Reshaping a nanobody against an oomycete diphosphoinositol-polyphosphate diphosphatase

A histidine on an exposed strand marks this site on the oomycete diphosphoinositol-polyphosphate diphosphatase, offering both a ring to pack against and a hydrogen-bonding partner. Beside it lie a proline-bearing loop and a short helix with two leucines. All structures and outcomes here were computed rather than measured, so every statement about binding is a prediction.

Target sequence: MSSYEKTLIPPLNFSMVDAGVYRSGYPNKKNHSFLRQLGLRSILYLCHQPLRADNLLFFQENGIQIFHCPIDGNKEPFIGIDPEAMAGALRHLLDPSNHPILVHCTKGTHRTGCVIGCYRKIQYWSLTSIIDEYCRFAGPRMRLLDQQFIEFFS

Starting nanobody: QVQLQESGGGLVQAGGSLRLSCAASGRTSSLTVIGWFRQAPGKEREFVTAITWGDGSTNYADSVKGRFTISRDNAKNTAYLQMNSLKPEDTAVYYCAGFSYRIGGPTRPPVYWGQGTQVTVSS

Numbering runs sequentially along each chain rather than following an antibody scheme. At the start, the nanobody's CDR3 hydrogen-bonded to that histidine, H68, and to the backbone of target I66, while framework residues F37, F47 and W113 met the helix. Each trial altered the working design, the best so far, and was compared with it. All substitutions are in the nanobody.

Trial 1. N59->I replaced a CDR2 asparagine that rested against target R52. The result was a predicted loss. Isoleucine still reached R52, but a purely nonpolar group may suit that charged neighbor less well.

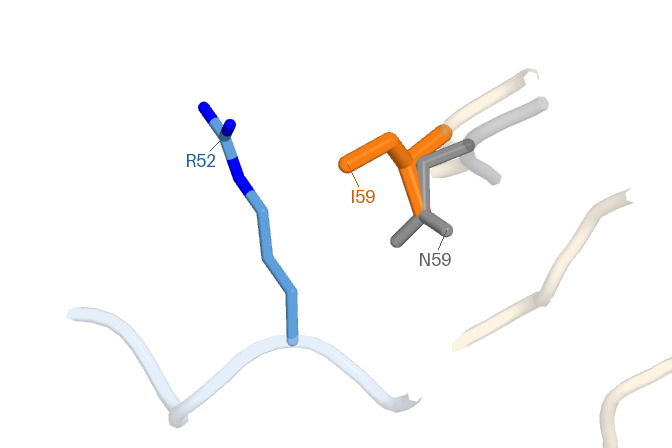
N59->I beside target R52, with the old side chain gray, the new one orange and target residues blue. Throughout, dashed lines are the polar contacts of just the one model drawn; a bond that most other predictions lack is treated as absent in the text.

Trial 2. N59->G removed the same side chain from beside target R52 and was predicted to impair binding. Glycine kept no lasting contact. Together, the two trials suggest that both reach and polarity helped here.

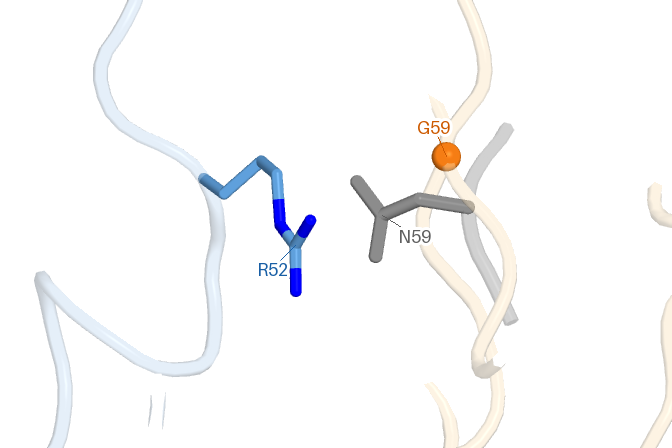
N59->G near target R52.

Trial 3. I103->V, P109->T and V111->T changed CDR3 residues that touched target H68 and P70, I66, and Q60, respectively. A large predicted loss followed, and the variant could not be placed reliably on the target. The set reduced nonpolar surface and removed a rigid proline, but the damage cannot be assigned to one substitution.

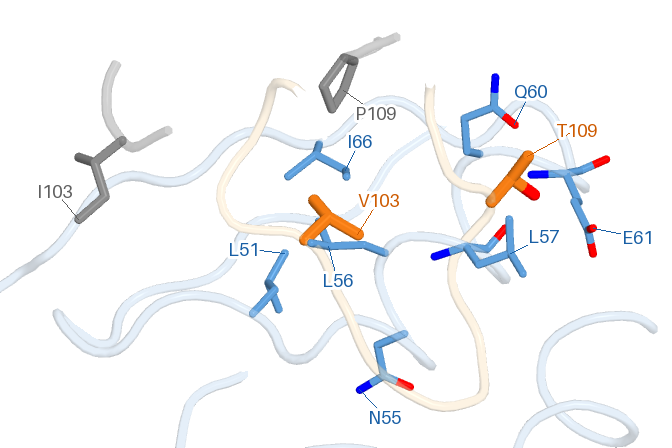
I103->V and P109->T, laid onto the working design's pose, with target L56, L57, Q60 and I66 among the residues shown.

Trial 4. Y101->M replaced a CDR3 tyrosine that packed against target P50, L51, L56 and H68 and hydrogen-bonded to H68. Predicted binding was essentially unchanged, and tyrosine stayed. Methionine lost the hydrogen bond but kept all four neighbors and added target Y45, while nanobody V33 and T52 met P50. Nonpolar packing could apparently make up for the bond.

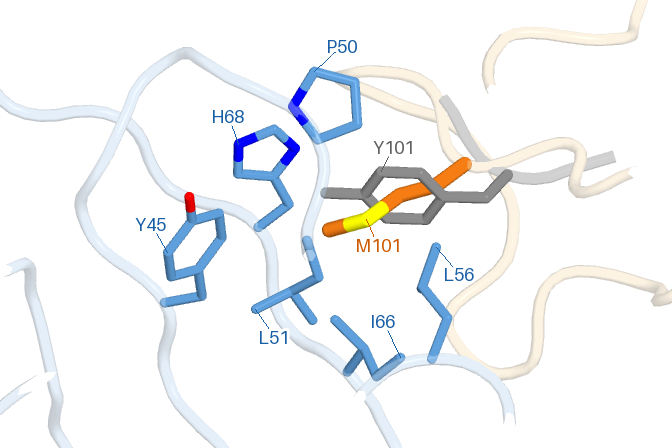
Y101->M among target Y45, P50, L51, L56, I66 and H68.

Trial 5. P110->T changed a CDR3 proline with no persistent target contact. It gave a predicted gain and entered the working design. Threonine made no steady contact either, but nanobody V33 reached target L56, T52 reached P50, and Y101 bonded to the L51 backbone, while T107 left F67. Releasing the proline's constraint may have let the loop settle differently.

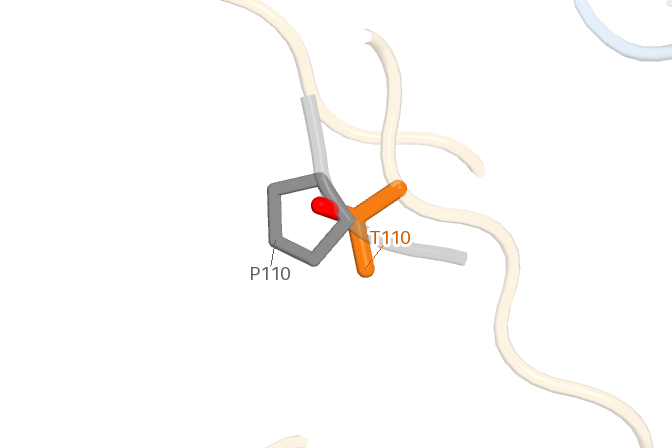
P110->T, with no target residue close enough to draw.

Trial 6. P106->V, T107->F and R108->Y altered the CDR3 stretch along the target strand. P106 had touched target F67, T107 had packed and paired backbones with I66, and R108 had touched Q65 and bonded to the G63 backbone. The set was predicted to improve binding and was carried forward. V106 covered Q65 and F67, F107 kept both I66 interactions, and Y108 lay over G63, I64 and Q65. Nanobody G104 and G105 gained backbone hydrogen bonds to H68, while I103 moved from H68 and P70 to P50, and Y101 lost a contact with I66. Closer pairing with the strand may explain the gain, though no single substitution can be credited.

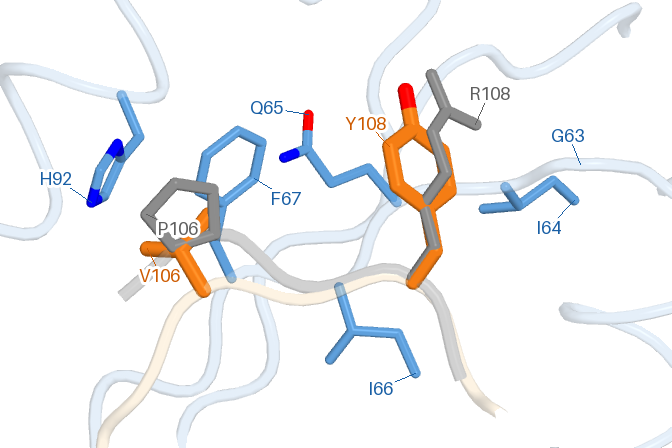
R108->Y and P106->V beside target G63 through F67 and H92.

Trial 7. T32->N changed a CDR1 residue that only grazed target P50. The prediction was neutral, so threonine remained. Asparagine made no stable contact, suggesting that this marginal touch mattered little.

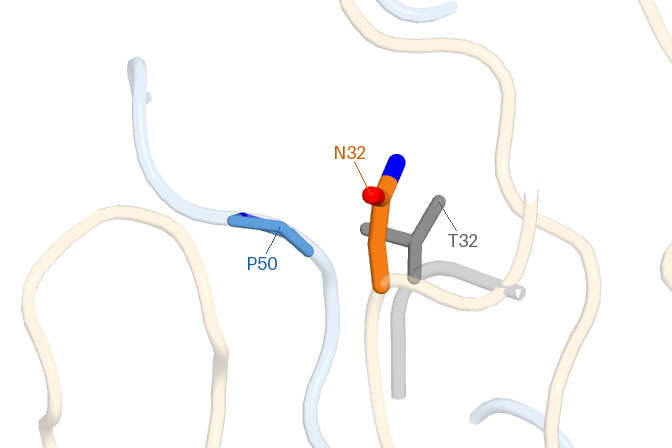
T32->N near target P50.

Trial 8. G105->Y added a ring at the CDR3 glycine whose backbone paired with that of target H68. The predicted loss was large. Tyrosine only brushed I66 and H68, the hydrogen bonds from positions 104 and 105 disappeared, and nanobody F107 stopped packing against I66. A side chain probably disturbed the loop's close approach.

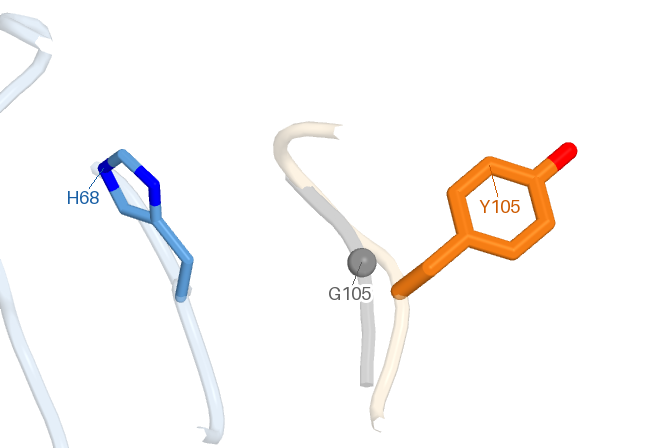
G105->Y beside target H68.

Trial 9. G105->S put a much smaller side chain at the same backbone link to target H68. It was predicted to impair binding severely. Both hydrogen bonds were again lost, and nanobody I103 shifted from P50 to H68 and P70. Since even serine failed, the loop likely needed glycine's backbone freedom or its lack of any side chain.

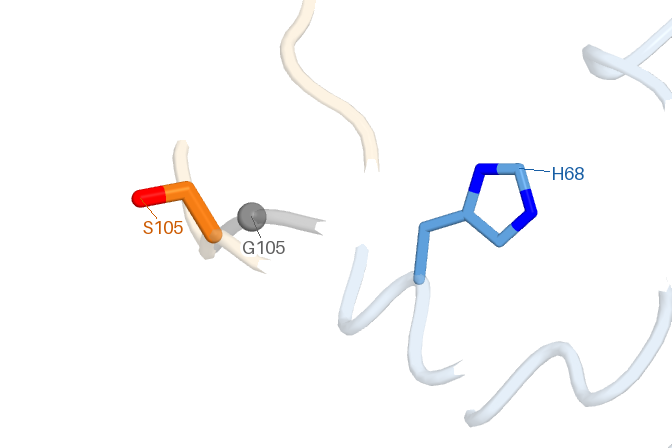
G105->S beside target H68.

Trial 10. Y101->N shortened the residue that packed against target P50, L51, L56 and H68 and hydrogen-bonded to L51 and H68. This brought a predicted loss. Asparagine made neither bond and only skimmed P50, L51 and L56. Given methionine's earlier result, the pocket seemed to need a long, largely nonpolar side chain.

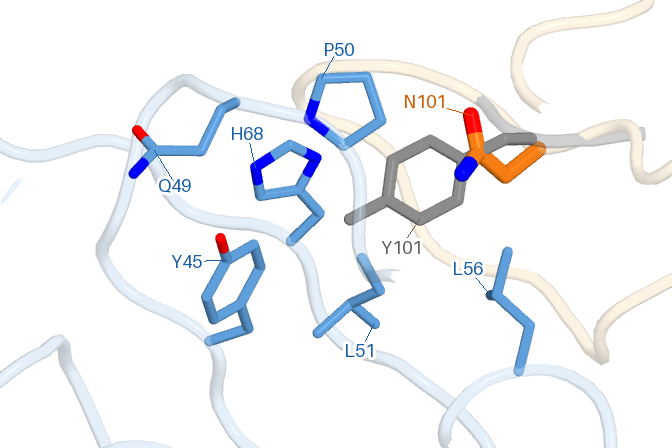
Y101->N with target Y45, Q49, P50, L51, L56 and H68.

Trial 11. V33->L in CDR1, N59->F in CDR2 and F99->L in CDR3 changed residues that touched target L56, R52, and the helix trio A53, L56 and L57, respectively. Together they produced a large predicted loss. The nanobody took a different pose, with the new residues meeting target P77, F78 and L145. Altering three neighboring supports at once may have undone the original fit.

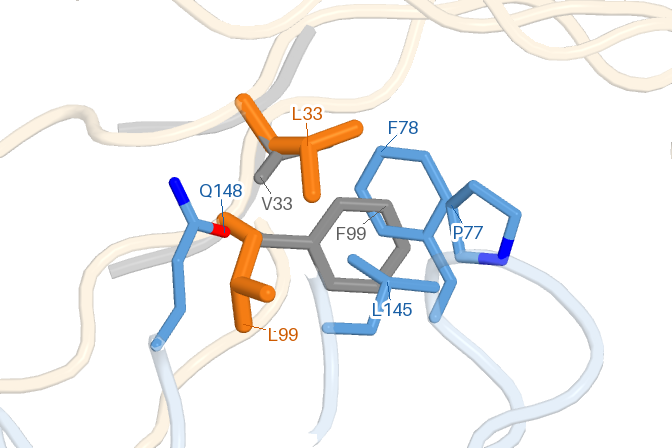
V33->L and F99->L near target P77, F78, L145 and Q148, with the working design laid onto the variant's pose.

Trial 12. R102->A trimmed a CDR3 arginine that had only slight contact with target H68. Binding was predicted to weaken. Alanine kept that faint touch, so its own contacts do not explain the result. Nanobody G104 lost its bond to H68, hinting at an effect on loop shape.

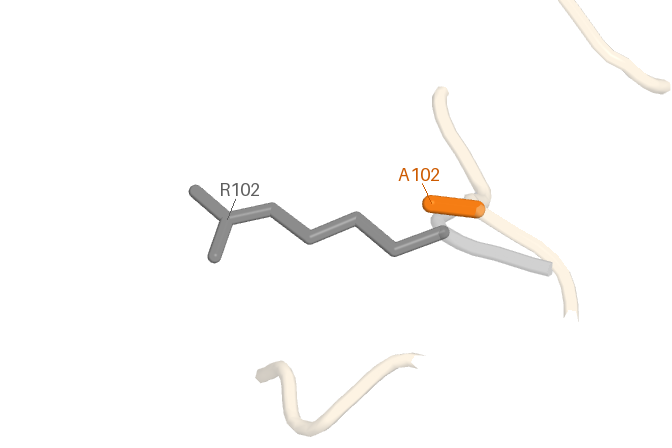
R102->A, with no target residue within drawing range.

Trial 13. Y108->E exchanged the ring lying over target G63, I64 and Q65 for a charged side chain. A large predicted loss resulted. Glutamate just reached Q65, and nanobody I103 and G104 rearranged around H68. This uncharged patch probably rewarded broad coverage and offered little to a carboxylate.

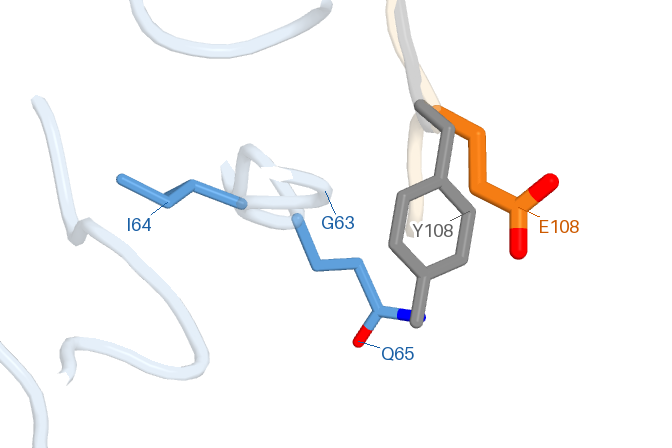
Y108->E beside target G63, I64 and Q65.

Trial 14. F99->Y added a hydroxyl to the ring seated against target A53, L56 and L57. This was predicted to impair binding greatly, and no dependable pose emerged. The nonpolar patch may have had neither room nor a partner for the hydroxyl.

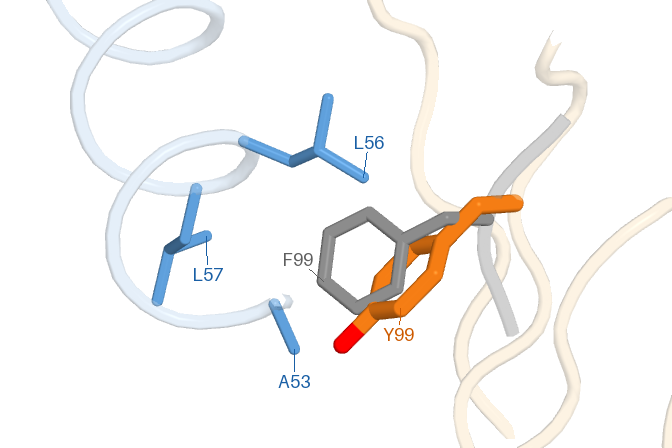
F99->Y with target A53, L56 and L57.

Trial 15. V33->I enlarged the CDR1 residue touching target L56 by one carbon. The outcome was a predicted gain, and isoleucine joined the working design. It made light contacts with P50, L51, A53 and L56, and nanobody I103 regained H68. The extra carbon may have filled space between the target's loop and helix.

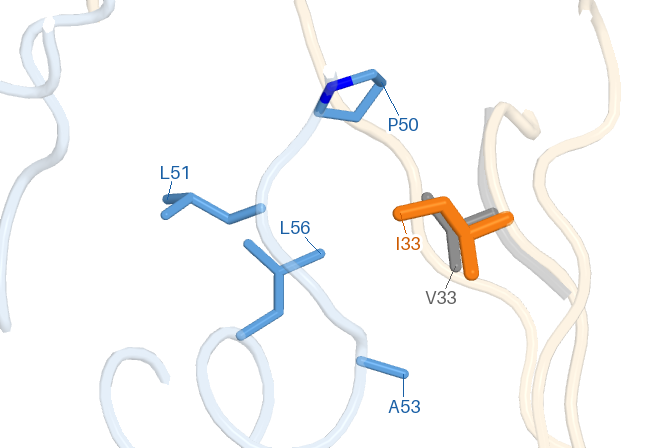
V33->I among target P50, L51, A53 and L56.

Trial 16. T32->F, F99->S and Y101->Q combined a change at a position without steady contact with replacement of the rings facing target A53, L56 and L57, and P50, L51, L56 and H68. The predicted loss was large, and the model gave no trustworthy placement. Making both central residues polar is a plausible cause, although this trial could not separate the three effects.

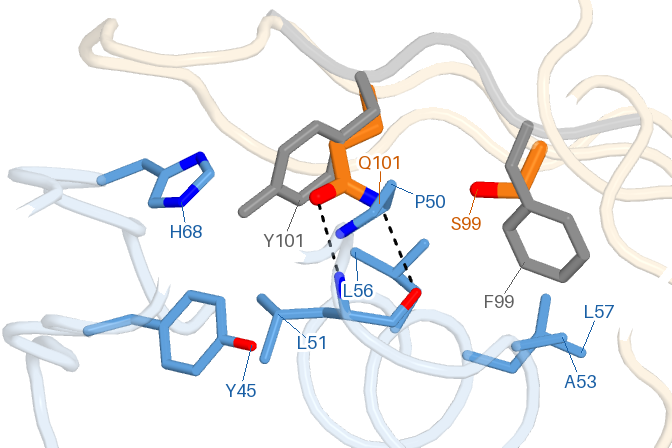
Y101->Q and F99->S with target Y45, P50, L51, A53, L56, L57 and H68.

Trial 17. Y101->V, F107->H and Y108->S replaced the aromatic residues at the target's P50 and H68 pocket, at I66, and over G63 to Q65, respectively. They were predicted to impair binding sharply. V101 touched only L56, S108 scarcely reached Q65, and nanobody P109 left target F59. H107 preserved both I66 interactions, so lost coverage at the other two positions is the likelier explanation.

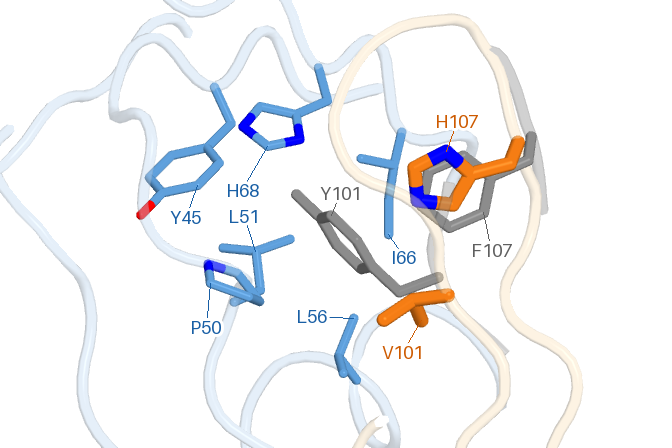
Y101->V and F107->H with target Y45, P50, L51, L56, I66 and H68.

Trial 18. F99->L, this time alone, replaced the ring against target A53, L56 and L57 with a smaller nonpolar group. It gave a predicted loss. Leucine held A53 and L56 but missed L57. With tyrosine also disfavored, phenylalanine appeared to offer the needed reach without a polar tip.

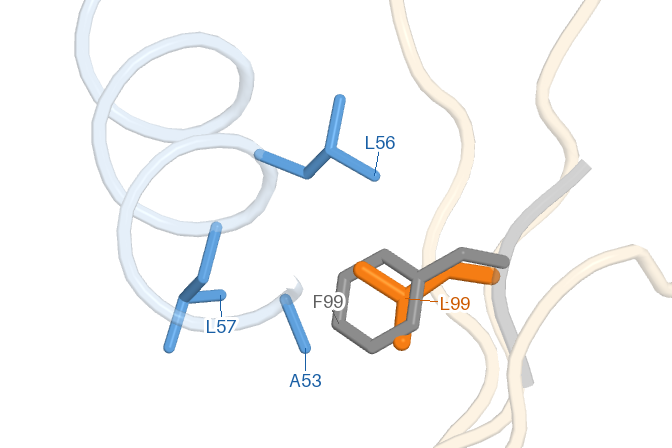
F99->L with target A53, L56 and L57.

The best design came from trial 15 and carried V33->I, P106->V, T107->F, R108->Y and P110->T. It showed a large predicted gain over the start, with a confidently modelled interface.

Final nanobody: QVQLQESGGGLVQAGGSLRLSCAASGRTSSLTIIGWFRQAPGKEREFVTAITWGDGSTNYADSVKGRFTISRDNAKNTAYLQMNSLKPEDTAVYYCAGFSYRIGGVFYPTVYWGQGTQVTVSS

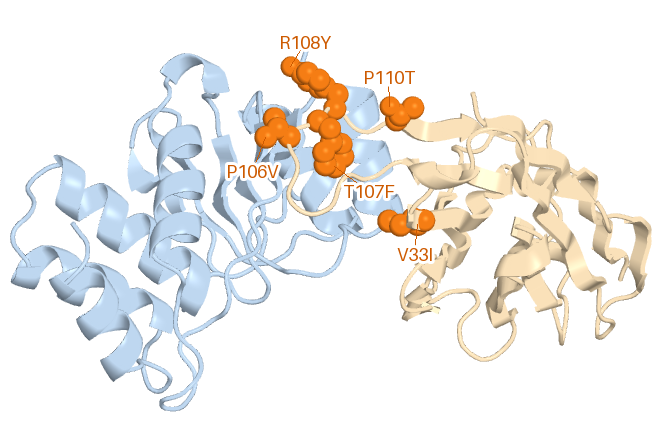
The final complex, with the target pale blue, the nanobody pale orange and side chains that differ from the start as orange spheres.

The predictions favor a binder that covers the target's nonpolar loop and helix while pairing with its strand. Nanobody position 99 suits phenylalanine against target A53, L56 and L57, flanked by framework F37, F47 and W113. Position 101 needs a long, mostly nonpolar side chain, such as tyrosine or methionine, against P50, L51, L56 and H68, with isoleucine nearby at 33. Along the strand, the models favor G104 and G105 bonding to target H68, V106 over F67, F107 paired with I66, and Y108 covering G63 to Q65. They also support keeping N59 beside target R52, R102 in the loop, and threonine rather than proline at 110. They argue against a side chain at 105, a hydroxyl or shorter group at 99, a short polar residue at 101, and a negative charge at 108.